The target was a DUF6916 domain-containing protein from Acidobacteriota.

Target sequence: MLDTLNYEELAAQVNTKFLVTEMADPFELELIEATERRITPSQEVFSLIFLGPKDLLLPQRMYQLAHARLGDGVLFLVPIEHSETGVKYEAAFNRLINPADFKRD

Starting nanobody, numbered sequentially along the chain: QVQLVESGGGLVQPGGSLRLSCAASGSVESFYAVGWYRQAPGEQRESVASMNRGGGRAYADSVKGRFTISRDNAKNTVALQMNSLKPEDTAVYYCHAYGVSNDEIVSYWGQGTQVTVSS

In silico complex, binder last:
Amino acid sequence: MLDTLNYEELAAQVNTKFLVTEMADPFELELIEATERRITPSQEVFSLIFLGPKDLLLPQRMYQLAHARLGDGVLFLVPIEHSETGVKYEAAFNRLINPADFKRD
Amino acid sequence: QVQLVESGGGLVQPGGSLRLSCAASGSVESFYAVGWYRQAPGEQRESVASMNRGGGRAYADSVKGRFTISRDNAKNTVALQMNSLKPEDTAVYYCHAYGVSNDEIVSYWGQGTQVTVSS
């Protein structure tokens, strides 16, 4: 599921396309940024920033997405910027930490 | 390479029905989305219906309640049942699929099948 993948898996897919698959004309979002991960004693925080078409504004809600490498899943998308280049959306991740799960090699 | 081949088009009177079929050379259940588009002479291609991998279906407002998209994984086909046809449904209908090639989302298009609704 997209919402359970680790930061490294998600960040590796910056500049790749995701497909929104729940409408008659499915469309692409491009992952343009994985924000710098912030780690506290209790949580891991980061966001994915997507760019979508400028003439299609998605309301804030859960969306069914598909990705060629990461598979399918549902992400909560919030529109954060609307410009001539497109609409940016944020999927925010706020995860409880088990320190053993985040030890680096 | 994925190939999509449409069939089932033809001439029908208003109020009639047609069933379009799209045979795929790849597994239909592996597509992220499959669907139908149509294009009338002098007009832009428009979406008609789609079905995602989870089986969710969506339709253009102009065809809701009259058209039904379905897939048959055993036959590796996608179908569009078109009922209560109107002259404005006259168009070339194209099968479309979003699949994967080299770990990227790609589009596949059929060559189209003509649907004509006329007295």
């Amino acid at each position: 599921m997209l919402d359970t993948l680790n930061y490294e898996e998600l960040a590796a897919q910056v500049n790749t396309k995701f497909l929104v698959t729940e409408m008659a004309d499915p469309f692409e979002l491009e992952l343009i940024e994985a924000t710098e991960r912030r780690i506290t004693p209790s949580q891991e925080v980061f966001s994915l920033i997507f760019l979508g078409p400028k003439d299609l504004l998605l309301p804030q809600r859960m969306y069914q997405l598909a990705h060629a490498r990461l598979g399918d899943g549902v992400l909560f998308l919030v529109p954060i910027e609307h410009s001539e280049t497109g609409v940016k959306y944020e999927a925010a991740f706020n995860r409880l930490i088990n320190p053993a799960d985040f030890k680096r090699d | 390479q994925v190939q999509l081949v449409e069939s089932g088009g033809g001439l029908v009177q208003p109020g009639g029905s047609l069933r379009l079929s799209c045979a795929a050379s790849g597994s239909v259940e592996s597509f992220y989305a499959v669907g139908w588009y149509r294009q009338a002479p002098g007009e832009q291609r428009e979406s008609v219906a789609s079905m995602n991998r989870g089986g969710g279906r969506a339709y253009a407002d102009s065809v809701k309640g009259r058209f039904t998209i379905s897939r048959d994984n055993a036959k590796n086909t996608v179908a569009l049942q078109m009922n209560s046809l109107k002259p404005e449904d006259t168009a070339v209908y194209y099968c479309h699929a979003y699949g994967v090639s080299n770990d990227e989302i790609v589009s596949y298009w059929g060559q189209g099948t003509q649907v004509t609704v006329s007295s």

Every structure and every change in binding described here was computed, and none was measured.

## Serine 50

We began in the nanobody's CDR2 with S50A, which left predicted affinity about the same. Ser50 had hydrogen-bonded to the backbone of the target's Met23. Alanine gave that up but still lay against the target's Ala24 and Pro26, so the bond seemed dispensable. The starting design remained the parent sequence.

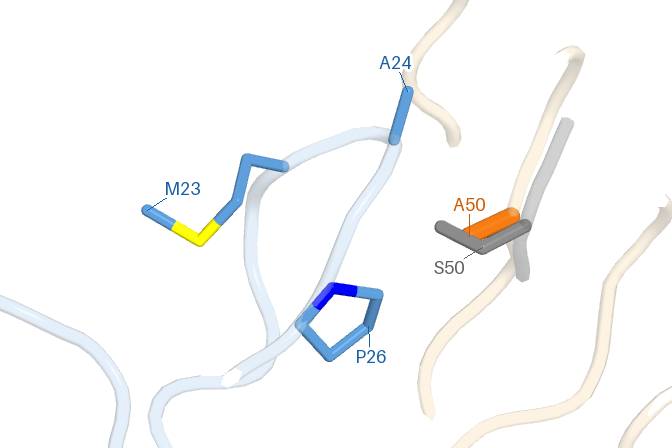
S50A beside Met23, Ala24 and Pro26, with the old side chain gray, the new one orange and target residues blue. These views use one predicted model apiece and draw its polar contacts as dashes; the text counts only contacts that most of the models share.

## Positions 54 and 58

G54L+A58M, both in CDR2, was predicted to bind better. Gly54 had made no lasting contact, whereas leucine reached the target's Gln64. Met58 kept alanine's contacts with the target's Met23 and Ala24 and extended to Glu22. Either larger side chain could have helped by covering more surface. This variant became the parent sequence.

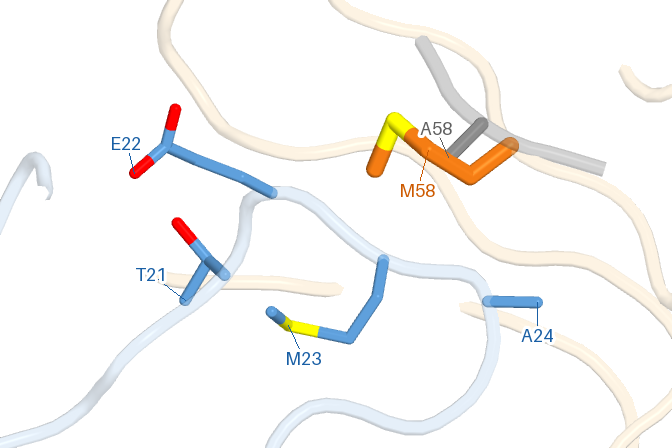
A58M with the target's Thr21, Glu22, Met23 and Ala24.

## Positions 100 and 103

In CDR3, V100W+D103L sharply decreased predicted affinity. Trp100 met the target's Ala68 just as valine had, but Leu103 could not replace aspartate's salt bridge to the target's Arg69. That lost charge pair was a plausible cause, although the bulky tryptophan may have contributed.

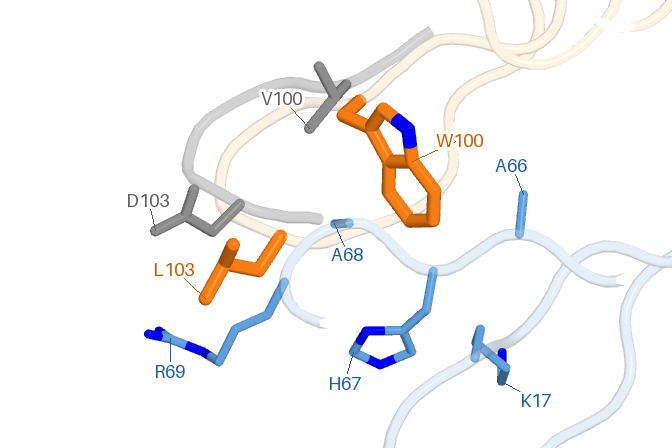
V100W+D103L near the target's Lys17, Ala66, His67, Ala68 and Arg69.

## Tyrosine 59

With Y59G, predicted affinity decreased. This CDR2 position only grazed the target's Ala24 with either residue, so direct contacts explained little. The binder's Asn52, however, lost its hydrogen bond to the backbone of the target's Thr21. Perhaps a flexible glycine left the loop less well supported.

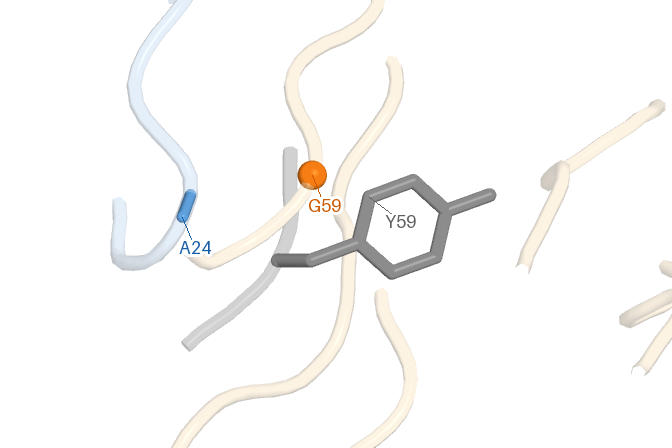
Y59G beside the target's Ala24.

## Positions 56 and 58

The CDR2 variant G56R+M58A was predicted to bind worse. Arg56 reached the target's Glu22, which glycine had not, but formed no salt bridge. Ala58 withdrew from that same glutamate, and the binder's Ser50 lost a hydrogen bond to the backbone of the target's Ala24. We could not tell which mutation was responsible.

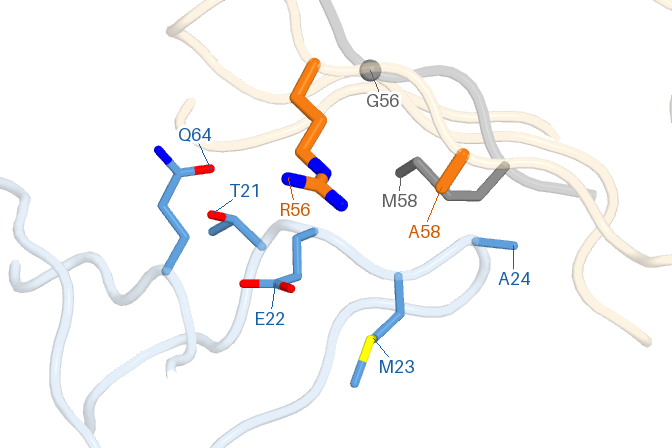
G56R+M58A with the target's Thr21, Glu22, Met23, Ala24 and Gln64.

## Positions 50 and 54

Predicted affinity fell with S50P+L54A. Proline could not donate serine's hydrogen bonds to the target backbone at Met23 and Ala24, and Ala54 fell short of the target's Gln64. Since alanine had been tolerated at 50, proline's rigidity or the missing leucine seemed likelier causes than the hydroxyl alone.

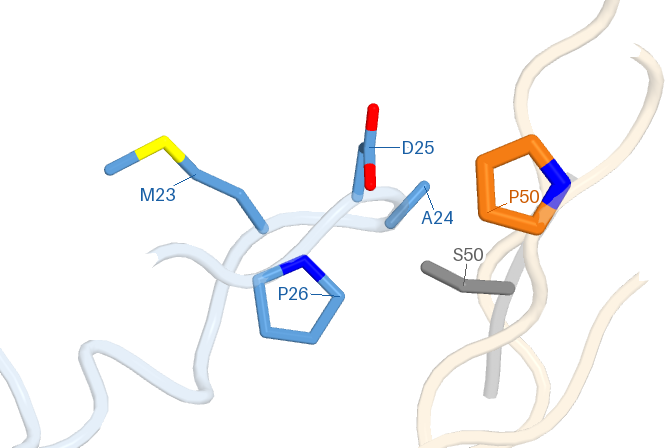
S50P with the target's Met23, Ala24, Asp25 and Pro26.

## Alanine 33

A33V, in CDR1, made no appreciable difference to predicted affinity. Valine touched the target's Thr21 and Pro26, as alanine had. Next door, the binder's Tyr32 traded the target's Leu19 for His67 and Gly71, apparently an even exchange. We kept the parent sequence.

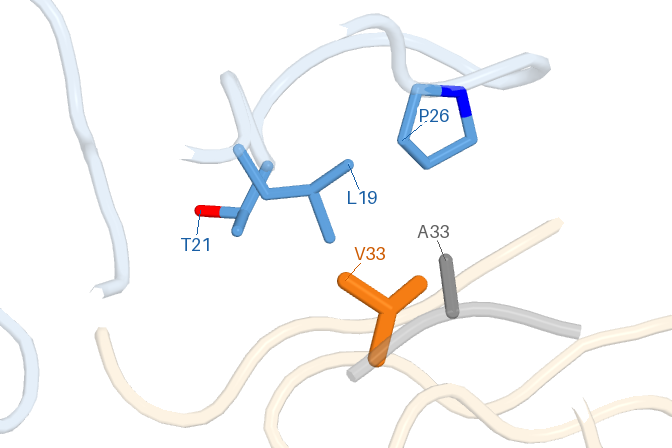
A33V with the target's Leu19, Thr21 and Pro26.

## Leucine 54

L54F was predicted to bind worse. Phenylalanine rested against the target's Gln64 like leucine, while the binder's Asn52 lost its close packing with the target's Thr21. A rigid ring may have fitted less comfortably than a branched aliphatic chain.

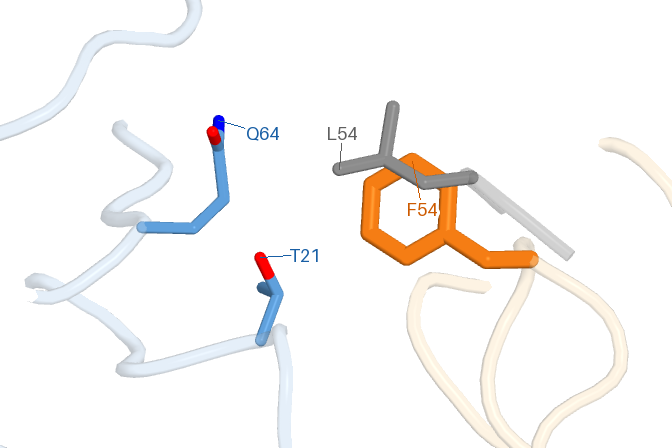
L54F with the target's Thr21 and Gln64.

## Tyrosine 32

Back in CDR1, Y32L increased predicted affinity. Leucine kept tyrosine's contact with the target's Ala66 but let go of Leu19. Elsewhere, the binder's Tyr98 gained a hydrogen bond to the backbone of the target's Pro26, and Leu54 shifted from the target's Gln64 to Asp72. The smaller side chain may have let the loops settle better. This became the parent sequence, carrying Leu32, Leu54 and Met58.

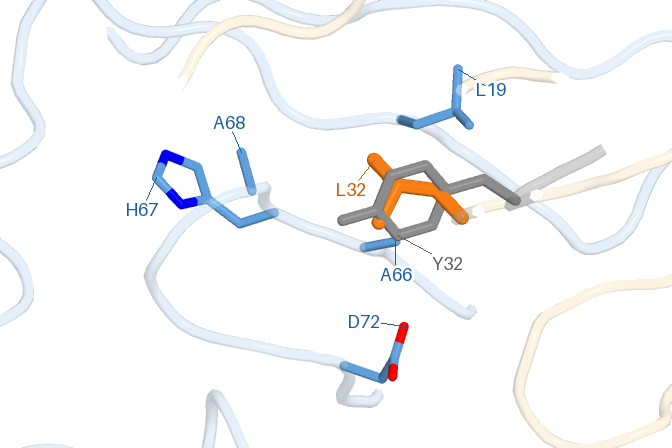
Y32L with the target's Leu19, Ala66, His67, Ala68 and Asp72.

## Positions 54 and 98

For L54R+Y98S, predicted affinity decreased. Arg54 touched the target's Met1 as well as Asp72, without forming a salt bridge. In CDR3, serine gave up Tyr98's packing against the target's Leu19 and Pro26, along with the backbone hydrogen bond. Uncovering that nonpolar patch probably hurt, though neither mutation was tried alone.

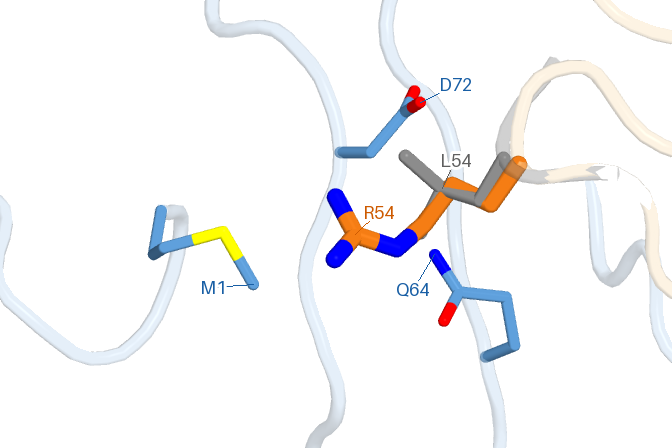
L54R with the target's Met1, Gln64 and Asp72.

## Positions 32 and 104

L32I+E104W was predicted to bind much worse. Isoleucine, which branches closer to the backbone, contacted the target's Leu19 instead of Ala66. In CDR3, Trp104 stayed as marginal to the target's Ala68 as glutamate had been, and the neighboring Asp103 lost its packing against the target's Arg69. Either loop could have been disturbed.

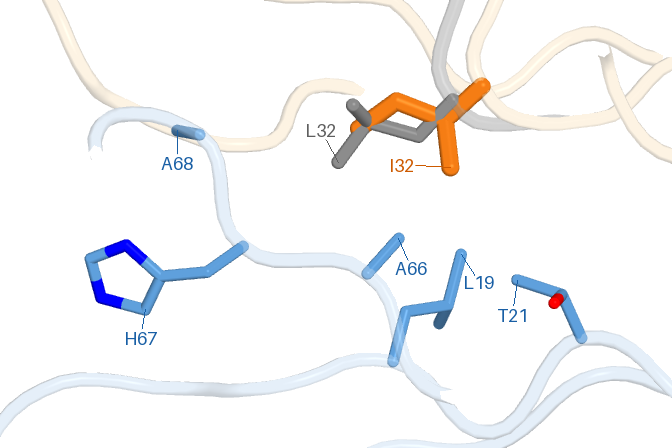
L32I with the target's Leu19, Thr21, Ala66, His67 and Ala68.

## Positions 33 and 58

A33V+M58A raised predicted affinity. In this parent sequence, Ala33 only skimmed the target's Thr21 and Pro26, and valine closed the gap. Ala58 gave up the target's Glu22, while the binder's Asn52 gained hydrogen bonds to the target's Thr21 and Gln64.

Valine had been neutral beside Tyr32, so its value may have depended on Leu32, or the return to Ala58 may have helped. This became the parent sequence, with Leu32, Val33 and Leu54.

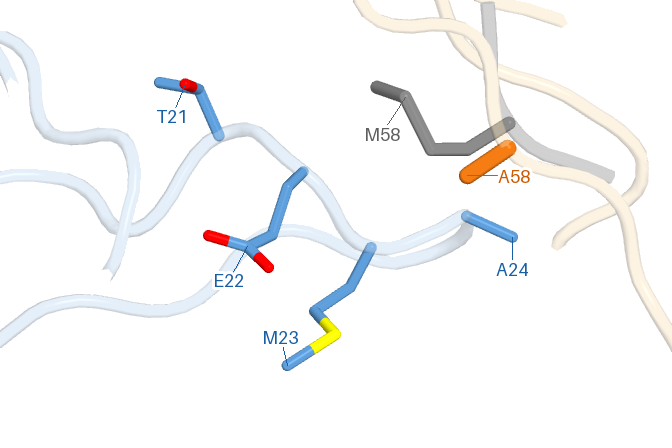
M58A with the target's Thr21, Glu22, Met23 and Ala24.

## Positions 100 and 105

A large drop in predicted affinity followed V100L+I105V in CDR3. Leu100 kept valine's contact with the target's Ala68. Ile105 had brushed a broad stretch of the target, including Phe18 and Leu19, whereas Val105 only grazed Ala68. Light contacts may have added up, but they did not clearly explain so large a loss.

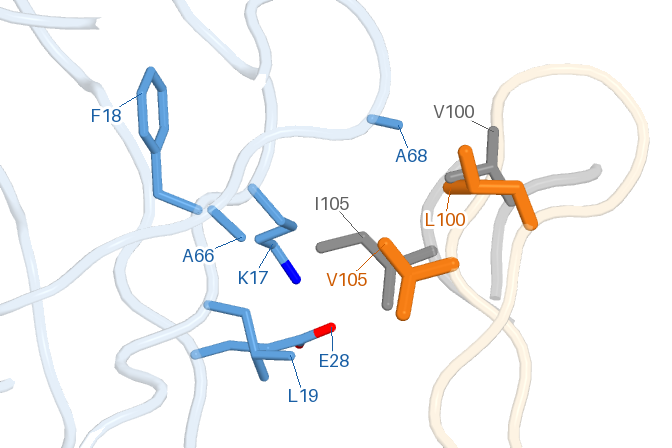
V100L+I105V with the target's Lys17, Phe18, Leu19, Glu28, Ala66 and Ala68.

## Positions 54 and 105

L54E+I105V was predicted to bind far worse. Leu54 had lain against the target's Gln64, Asp72 and Gly73. Glutamate instead put a negative charge beside Asp72, making repulsion likely, and the binder's Asn52 lost its bond to Gln64. Val105 again gave up isoleucine's light contacts and may have shared the blame.

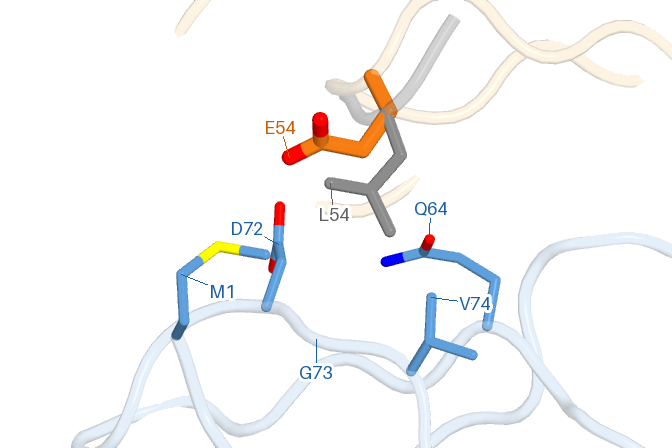
L54E with the target's Met1, Gln64, Asp72, Gly73 and Val74.

## Positions 54 and 103

Predicted affinity went down with L54N+D103G. Asparagine, close to leucine in size but polar, hardly met the target's Gln64 and Asp72. Gly103 removed the salt bridge to the target's Arg69. Both losses could have mattered.

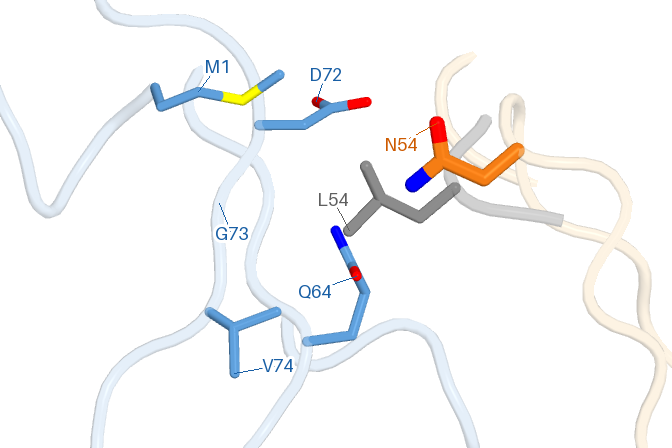
L54N with the target's Met1, Gln64, Asp72, Gly73 and Val74.

## Positions 58 and 103

A58L+D103W also decreased predicted affinity. Leu58 reached the target's Glu22, as methionine once had, and Trp103 lay against the target's Arg69 in place of the salt bridge. The added surface apparently did not make up for the missing charge, though leucine's own effect was unknown.

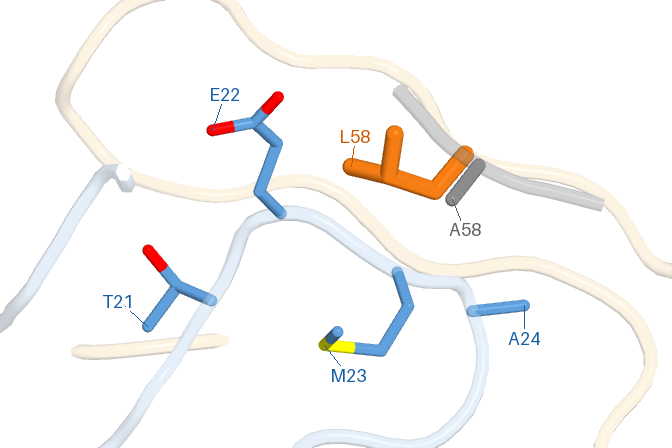
A58L with the target's Thr21, Glu22, Met23 and Ala24.

## Positions 32 and 53

With L32Y+R53H, predicted affinity fell steeply. Tyr32 touched more of the target than leucine had, adding Leu19, Ala68 and a hydrogen bond to the His67 backbone, but the binder's Val33 lost the target's Thr21. In CDR2, the mostly uncharged His53 reduced arginine's salt bridge with the target's Asp72 to a hydrogen bond. Tyrosine had already fared worse than leucine, and losing the charge probably added to the cost.

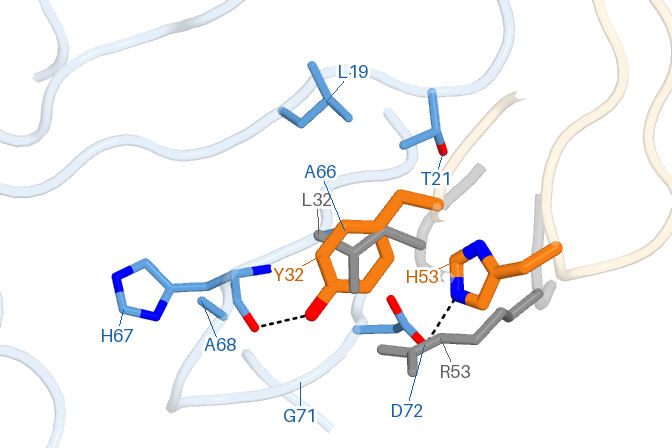
L32Y+R53H with the target's Leu19, Thr21, Ala66, His67, Ala68, Gly71 and Asp72.

## Position 54 again

L54Y was predicted to bind much worse. Tyrosine kept leucine's contact with the target's Asp72 but lost Gln64 and Gly73. The binder's Asn52 also lost hydrogen bonds to Gln64 and the target's Thr21 backbone. As with phenylalanine, the ring seemed to unsettle its CDR2 neighbors.

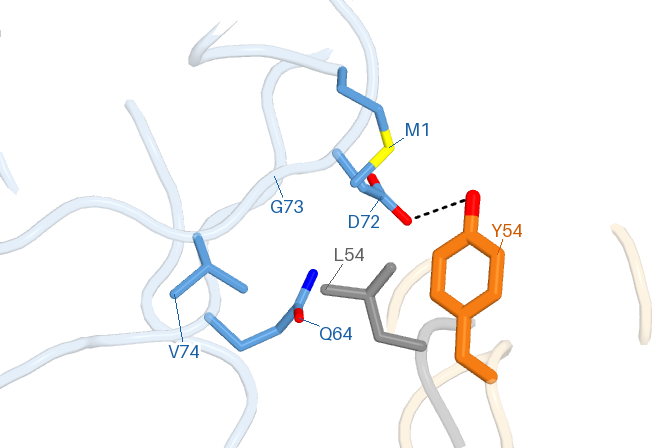
L54Y with the target's Met1, Gln64, Asp72, Gly73 and Val74.

## What the predictions favored

The best design carried Y32L+A33V+G54L. It had a confidently modelled interface and was predicted to bind far better than the starting nanobody.

Final sequence: QVQLVESGGGLVQPGGSLRLSCAASGSVESFLVVGWYRQAPGEQRESVASMNRLGGRAYADSVKGRFTISRDNAKNTVALQMNSLKPEDTAVYYCHAYGVSNDEIVSYWGQGTQVTVSS

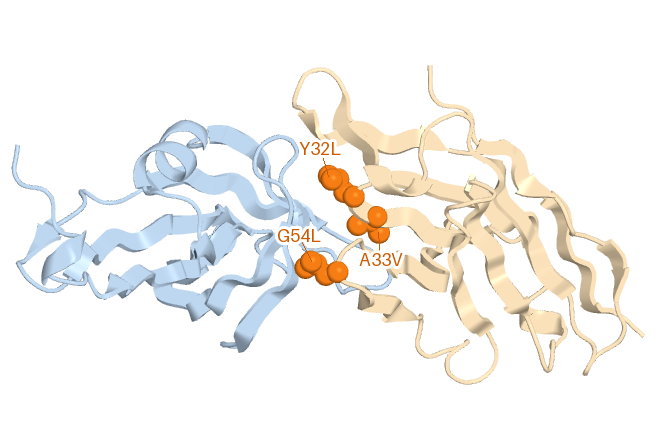
The final complex, with the target pale blue, the binder pale orange and the side chains that differ from the start as orange spheres.

So what did this target want? The predictions favored modest aliphatic side chains on the binder: Leu32 against the target's Ala66, Val33 against Thr21 and Pro26, and Leu54 against Gln64, Asp72 and Gly73. Alanine sufficed at 58.

They also favored keeping the binder's Arg53 and Asp103 opposite the target's Asp72 and Arg69, and keeping Tyr98, Val100 and Ile105 in CDR3, although these were only changed in paired mutations. The binder's Asn52 and Tyr37 hydrogen-bonded to the target's Thr21 and Asp25, respectively, but were never varied.

The clearest things to avoid were aromatic rings at 54, tyrosine in place of Leu32 and glycine at 59. With less certainty, the predictions also argued against a negative charge beside the target's Asp72, and against trading a salt bridge for bulk.